# Fitting a minibinder to a LuxR-related regulator

Greasy side chains need shelter from water, while charged ones are costly to bury without a partner. The site considered here, on a LuxR C-terminal-related transcriptional regulator from Enterobacteriaceae, presented both kinds: leucines, isoleucines and aromatic rings, with lysines and acidic residues close by. An 82-residue helical minibinder had to accommodate them all.

Target sequence: MIIISTDSFLKKGIEELYQGFKAKDLIIFDICGRLYFLDRKMIKTGPVYRNYLHFNHFSIKKSSCLSSLKRVIKGKQWKSAYHQRIKITEREQEVIKLMAQGYNQRKISIILNLGEKAISYYKINALRKKKVKGMPFMILAMNEWDEMMATLKKNHHDMEF

Starting binder: MDELEKKLEELFKNPNLSDEEREKRADKLFDEEEEEFEKELKKSNLSPKEKERKKRNFLMILIILGPYGIMVYEDQKEKAKQ

Modelled complex:
């Protein structure tokens, strides 16, 4: 298991409960207060899974209360979330990527030949699907994801990215 | 915890179990581990804040093990189709 996080308390807590954790294919990203669960084999199957916007696997809030964490375990939401992959559509990705580059809705409307209502619709749907509060957090998560992928590639040359 | 990970991996690799039976056995393993953890936490002289932190970390580990078990099971299922 590879944990990429700046949260030393999380890492120490896991180490106190586990010595020699052996899930070699499990990768955990700690991004913007959420833990994202990656399978090393899925990263190898296609470049589209290396992008934050395409990632549709299970994630959880680190700040979840104890009762919420227990509900995830007992309700088996971790299993359902893994098998029910909600995808960001091509249009949603185009809108988010242009917004992340600094284009306003008017310019995005011209580039994509879409009305401003449609652009807002795609933005809102993407934010909802990623469970992110707003575009500033979305942009931060996209950048953090890319940095963590680069860290994996640099430190784990046996991984194909 | 190392023993729990091993038991879950073996459970999800077993092709002879129904999905329902596999889930039932996984639930039992998680319940047994939680019960043991709570017993050890009760014996400790930790503050209420430290106990809550340890409970949080413990539940996070149980959540982590769920996705891992699913990845092992799906890999086994794909190999069986070949």
């Amino acid at each position: 298991m590879i944990i990429i996080s700046t949260d030393s308390f999380l890492k120490k807590g896991i180490e106190e409960l586990y010595q020699g954790f052996k899930a070699k294919d499990l990768i955990i990203f700690d991004i913007c207060g959420r833990l994202y669960f990656l399978d090393r084999k899925m990263i190898k199957t296609g470049p589209v899974y290396r992008n934050y916007l395409h990632f549709n696997h299970f994630s959880i809030k680190k700040s979840s209360c104890l009762s919420s964490l227990k509900r995830v375990i007992k309700g088996k939401q971790w299993k359902s979330a893994y098998h029910q992959r909600i995808k960001i559509t091509e249009r949603e990705q185009e809108v988010i990527k242009l917004m992340a580059q600094g284009y306003n809705q008017r310019k995005i409307s011209i580039i994509l030949n879409l009305g401003e209502k449609a652009i807002s619709y795609y933005k809102i749907n993407a934010l909802r699907k990623k469970k992110v509060k707003g575009m500033p957090f979305m942009i931060l998560a996209m950048n953090e994801w890319d940095e963590m992928m680069a860290t994996l590639k640099k430190n784990h040359h046996d991984m194909e990215f | 915890m190392d023993e729990l990970e091993k038991k879950l991996e073996e459970l999800f690799k077993n092709p002879n179990l129904s999905d329902e039976e596999r889930e039932k056995r996984a639930d039992k393993l998680f319940d047994e581990e939680e019960e043991e953890f709570e017993k050890e936490l009760k014996k400790s002289n930790l503050s209420p804040k430290e106990k809550e932190r340890k409970k949080r970390n413990f539940l996070m580990i149980l959540i982590i093990l769920g996705p891992y078990g699913i990845m092992v099971y799906e890999d086994q299922k794909e190999k069986a189709k070949q």

In each round, a script mutated the working design, meaning the best one so far, and only improvements were carried forward. All structures and outcomes here were computed, and none was confirmed by experiment.

## The far end of helix 3 and the surrounding contacts

Round 1 put glutamate in place of Tyr68, a residue on the binder's third helix that rested against target Ala23 and Leu26. In this variant, the predicted bond with the target was weaker than in the starting design, which stayed. No reliable pose emerged, so it is only an inference that trading a broad ring for a charge cost useful packing.

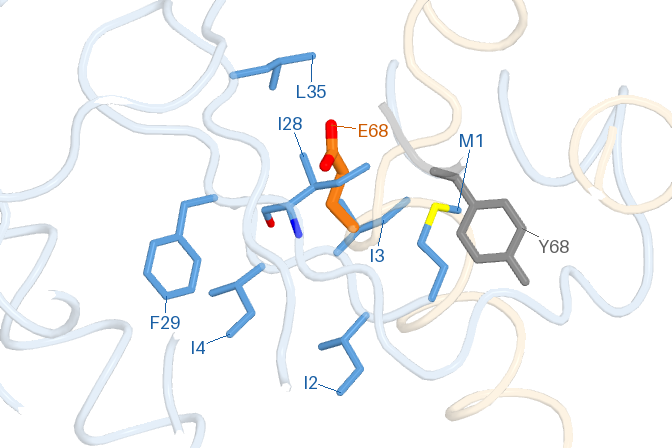
Glutamate in place of binder Tyr68, overlaid on the earlier pose, with the old side chain gray, the new one orange, and target Met1, Ile2, Ile3, Ile4, Ile28, Phe29 and Leu35 blue. Dashes in these pictures mark polar contacts in a single prediction; the text follows the consensus of the predictions, so the two can differ.

Round 2 combined glutamine in place of Glu5, phenylalanine in place of Glu23, alanine in place of Glu34 and isoleucine in place of Met71. On helix 1, Glu5 had touched target Tyr18 and Phe21 and hydrogen-bonded to the backbone of Lys22 and Ala23. On helix 2, Glu23 and Glu34 had formed salt bridges with target Lys79 and Lys70, respectively, while Met71 on helix 3 lay against target Leu26, Asp39 and Tyr82. Against the working design, predicted binding was weaker. The variant could not be placed with confidence. Lost salt bridges may have contributed, but no mutation was tested alone.

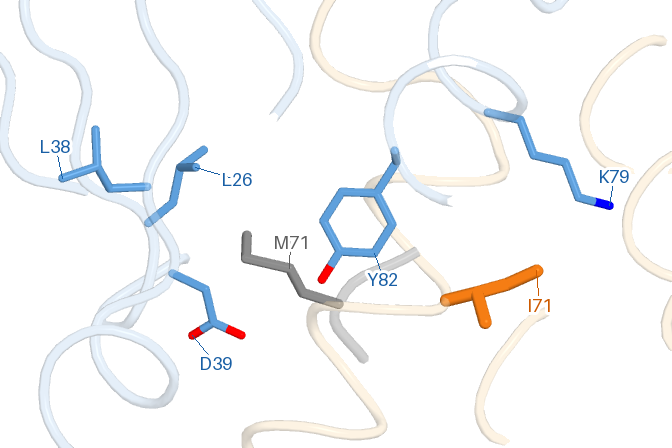
Isoleucine in place of binder Met71, overlaid on the earlier pose near target Leu26, Asp39 and Tyr82.

Round 3 introduced tryptophan in place of both Met1 and Ile70, phenylalanine in place of Ile61 and asparagine in place of Met71. Binder Met1 and Ile61 had shared target Leu17 and Tyr18, while Ile70 touched target Trp78, Lys79 and, like Met71, Tyr82. By the model's reckoning, this was a weaker binder than the working design. Its pose was uncertain, leaving crowding by the new rings as just one possible cause.

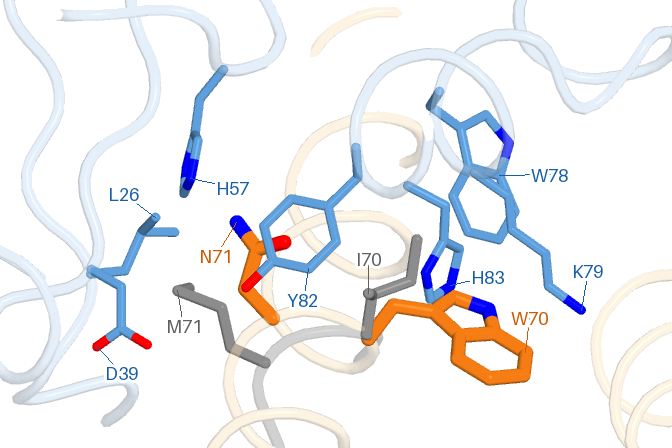
Asparagine in place of binder Met71 and tryptophan in place of Ile70, overlaid on the earlier pose near target Leu26, Asp39, Trp78 and Tyr82.

Round 4 put methionine in place of Pro67, which met target Phe37 and Phe58 from within helix 3. The modelled bond with the target was stronger, and this became the working design. Methionine kept both partners and reached target Tyr82. Elsewhere, binder Phe30 gained target Trp78, and binder Ile63 lost target Phe58. A flexible, sulfur-containing chain probably suited this aromatic cluster, and removing proline may also have steadied the helix.

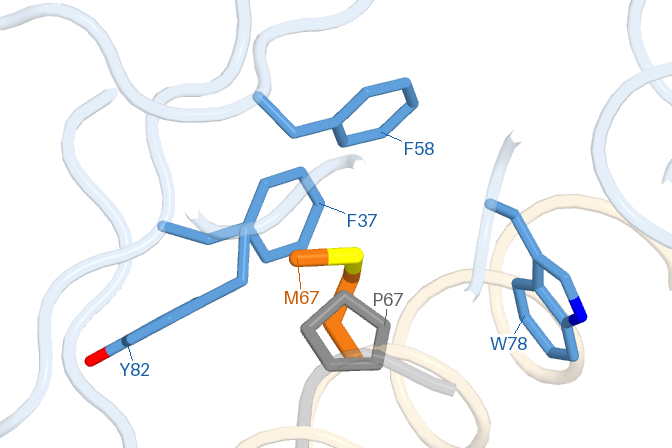
Methionine in place of binder Pro67, among target Phe37, Phe58, Trp78 and Tyr82.

## The middle of helix 3

Round 5 tried alanine in place of Met60, which nestled against the target's Leu35, Ile60 and Leu69. Compared with the working design, predicted binding was far weaker. There was no dependable pose to inspect, but alanine's lone methyl group probably left a hydrophobic space unfilled.

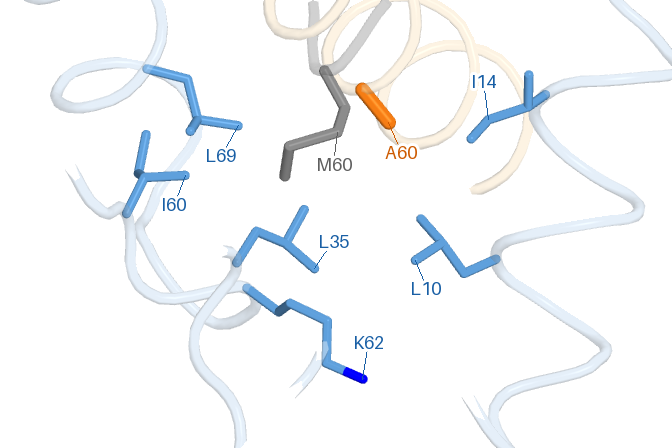
Alanine in place of binder Met60, overlaid on the earlier pose near target Leu35, Ile60 and Leu69.

Round 6 put isoleucine in place of the same Met60. The model judged this a stronger binder than the working design, and the mutation was kept. Isoleucine touched target Leu10 and Lys62 instead of methionine's partners, and binder Arg56 gained packing against target Ser63 and Leu66. Together with the alanine result, this suggested that the position needed nonpolar bulk, and that a compact, branched shape could supply it.

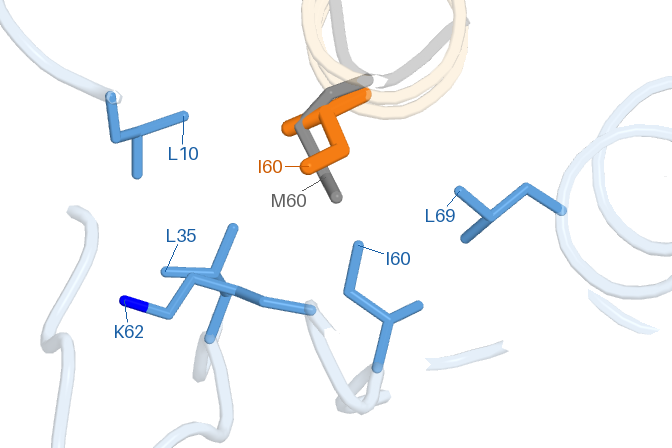
Isoleucine in place of binder Met60, with target Leu10, Leu35, Ile60, Lys62 and Leu69.

Round 7 put threonine in place of Leu59, which lay along target Leu66, Leu69, Lys70 and Ile73. The computed bond was about as strong as in the working design, so leucine stayed. Threonine retained all those partners except Ile73, and binder Arg56 lost target Leu66. The smaller side chain apparently preserved enough of the packing.

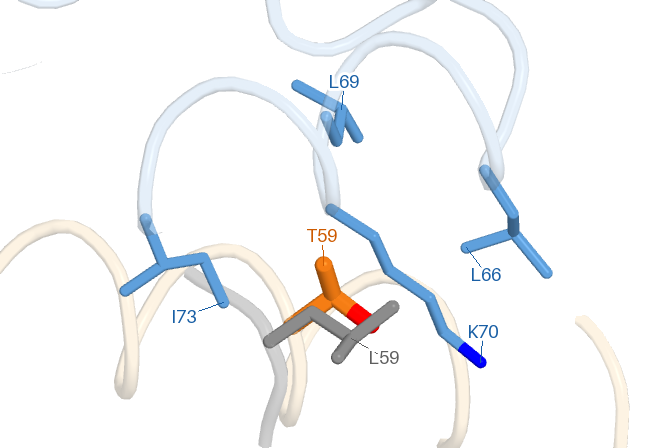
Threonine in place of binder Leu59, beside target Leu66, Leu69, Lys70 and Ile73.

## The polar rim and its supporting helices

Round 8 brought aspartate in place of Glu5, phenylalanine in place of Asp31, alanine in place of Met71 and tyrosine in place of Glu74. Glu5 had hydrogen-bonded to target Tyr18 and the nearby backbone, and Asp31 had paired with target Lys74. Met71 had touched target Asp25, Leu26 and Asp39, and Glu74 had hydrogen-bonded to target His83. Relative to the working design, predicted binding was far weaker. With no trustworthy pose, the loss could not be divided between disrupted polar bonds and reduced packing.

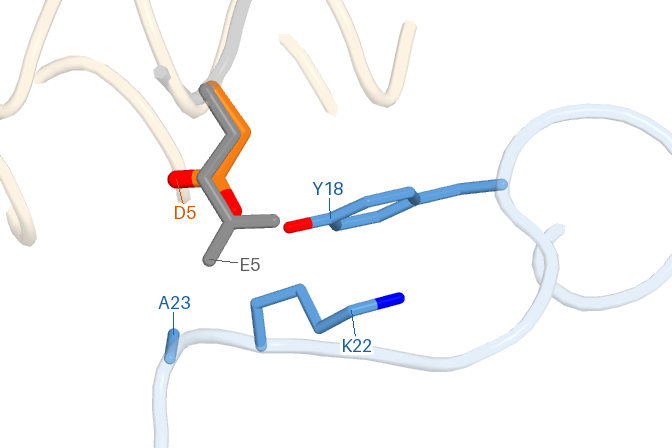
Aspartate in place of binder Glu5, overlaid on the earlier pose near target Tyr18, Lys22 and Ala23.

Round 9 again put glutamate in place of Tyr68, which still touched target Ala23 and Leu26. By the model's estimate, the variant was about as good a binder as the working design, and tyrosine stayed. Glutamate kept Ala23, while binder Ile64 picked up target Leu26 amid other packing changes. That compensation may explain why a mutation that hurt in round 1 was tolerated once the binder carried Met67 and Ile60.

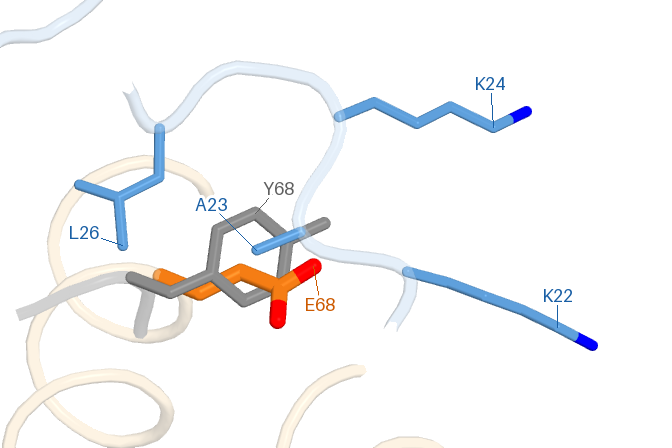
Glutamate in place of binder Tyr68, near target Lys22, Ala23, Lys24 and Leu26.

Round 10 put proline in place of Glu34, the helix 2 salt-bridge partner of target Lys70. In this variant, the expected bond with the target was far weaker than in the working design. The model settled on no clear pose. Proline removed the charge and cannot donate a backbone hydrogen bond, so it may have damaged the helix as well as the ion pair.

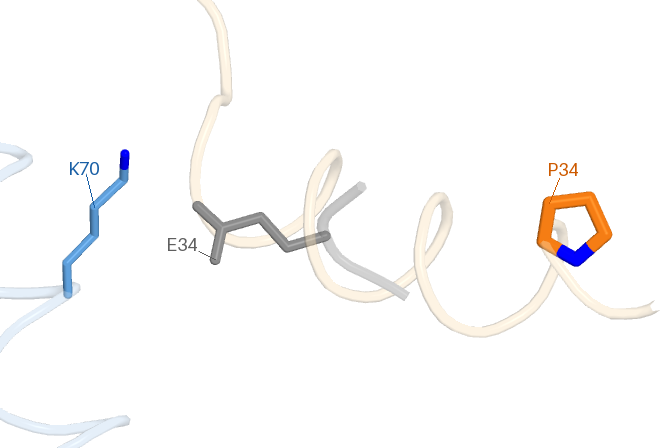
Proline in place of binder Glu34, overlaid on the earlier pose beside target Lys70.

Round 11 combined proline in place of both Phe30 and Ile60, arginine in place of Glu52 and serine in place of Gly66. Binder Phe30 had touched target Ile73, and binder Ile60 had met target Leu10 and Lys62. Glu52 and Gly66 had only grazed target Leu66 and Trp78, respectively. Set against the working design, predicted binding was far weaker, and the pose was unresolved. Prolines inside helices 2 and 3 were plausible culprits, though neither was isolated.

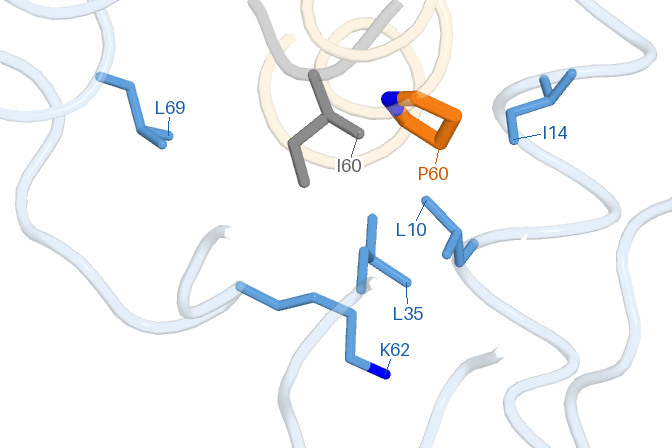
Proline in place of binder Ile60, overlaid on the earlier pose near target Leu10, Ile14, Lys62 and Leu69.

Round 12 put asparagine in place of Lys54, which formed a salt bridge from helix 3 to target Glu16. The model rated this binder about equal to the working design, which remained unchanged. Asparagine merely brushed target Leu17. The bridge seemed to contribute little, as often happens when water competes for both charges.

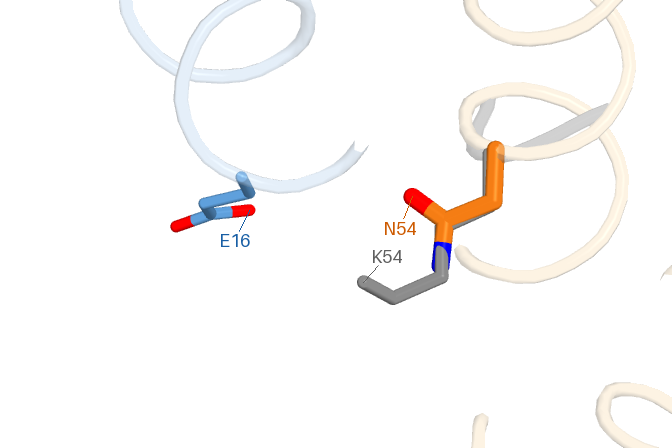
Asparagine in place of binder Lys54, beside target Glu16.

## Helix 1 and the following loop

Round 13 put leucine in place of Pro15, a loop residue with no consistent target contact. The predicted bond with the target was stronger, and the mutation joined the working design. Leucine made no lasting contact either, although binder Ile63 regained target Phe58. The contacts did not explain how the loop exerted its effect.

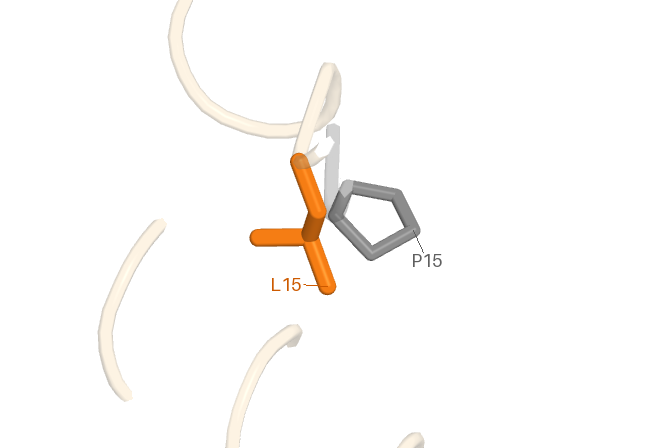
Leucine in place of binder Pro15, with no target residue near enough to draw.

Round 14 put phenylalanine in place of Glu5, then hydrogen-bonded to target Tyr18 and the backbone of Lys22. Versus the working design, computed binding was far weaker. The pose shifted, phenylalanine found no stable partner, and binder Met67 and Met71 both lost target Tyr82. Glutamate's hydrogen bonds, which a phenyl ring cannot reproduce, may have helped orient the whole binder.

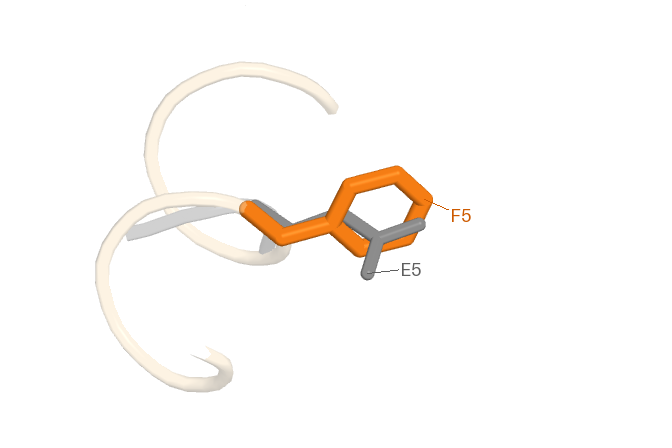
Phenylalanine in place of binder Glu5, with the old binder overlaid on the new pose and no target residue in drawing range.

## Along the binding face of helix 3

Round 15 introduced methionine in place of Ala26, tryptophan in place of Arg56, valine in place of Ile61 and glutamate in place of Tyr68. Ala26, on helix 2, had lacked a regular partner. Arg56 had touched target Ser63 and Leu66 and hydrogen-bonded to the backbone of Lys62 and Ser64. Ile61 had met target Ile14 and Leu17, and Tyr68 only target Ala23. By the model's reckoning, this was a stronger binder than the working design, and all four mutations were kept.

Trp56 retained the Ser64 backbone bond while covering target Leu10, Lys62, Leu66 and Leu69, a role that suits a broad ring bearing a hydrogen-bond donor. Met26 reached target Lys79, and Val61 added target Tyr18 to its predecessor's partners. Glu68 now hydrogen-bonded to target Tyr18 and the backbone of Ala23, while binder Glu5 lost its backbone bond to target Lys22. Any of the four mutations could have contributed to the gain.

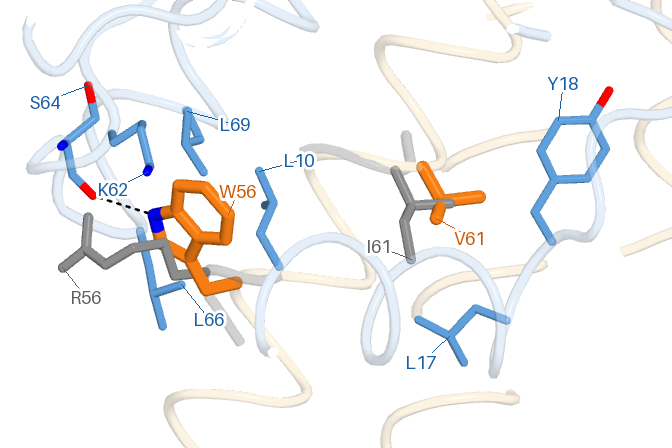
Tryptophan in place of binder Arg56 and valine in place of Ile61, with target Leu10, Leu17, Tyr18, Lys62, Ser64, Leu66 and Leu69.

Round 16 put phenylalanine in place of Glu68, the partner of target Tyr18 and Ala23. In this variant, the modelled bond with the target was far weaker than in the working design. The binder moved, the ring made no persistent contact, and binder Phe30, Leu59 and Ile60 lost packing. Since tyrosine had been acceptable here in earlier designs, ring size alone seemed an unlikely cause. The position may have needed a polar tip, which tyrosine and glutamate both offer.

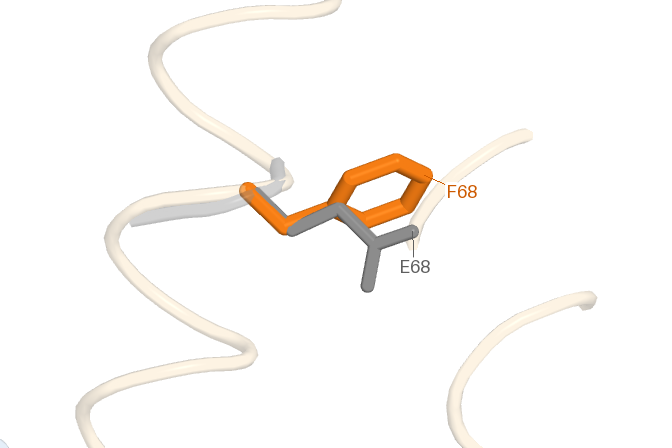
Phenylalanine in place of binder Glu68, with the old binder overlaid on the new pose and no target residue close enough to show.

## The whole interface

The best design came from round 15. It had a confidently modelled interface and was predicted to bind far better than the start, carrying Leu15, Met26, Trp56, Ile60, Val61, Met67 and Glu68.

Final binder: MDELEKKLEELFKNLNLSDEEREKRMDKLFDEEEEEFEKELKKSNLSPKEKERKKWNFLIVLIILGMEGIMVYEDQKEKAKQ

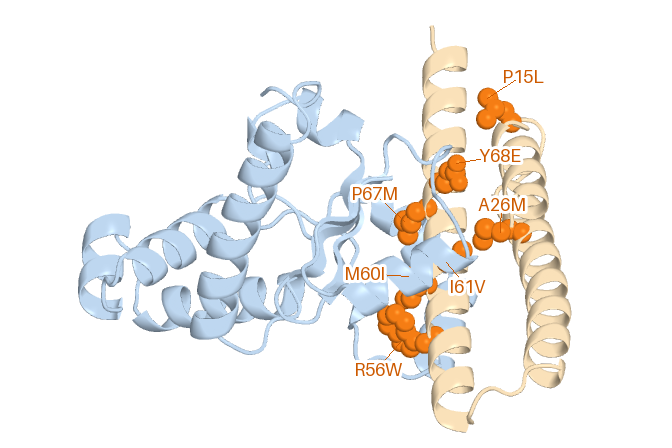
The final complex, with the target pale blue, the binder pale orange and side chains that differ from the start as orange spheres.

The predictions favored a hydrophobic face on binder helix 3. That meant isoleucine at 60, finally against target Ile14 and Leu69, and methionine at 67 among target Phe37, Trp78 and Tyr82. Nonpolar residues at binder positions 61, 63, 64, 70 and 71 filled out this face, as did tryptophan at 56, though none was tested singly. Position 59 tolerated threonine, and leucine at 15 helped from outside the interface.

Near target Tyr18 and Ala23, the predictions favored polar groups: glutamate at binder position 5, and glutamate or tyrosine at 68, depending on the surrounding sequence. Acidic residues on helix 2 remained paired with target Lys70, Lys74 and Lys79, whereas the bridge to target Glu16 appeared dispensable. The changes to avoid, by these predictions, were alanine at binder position 60, phenylalanine at 5 or 68, and proline within the interface helices.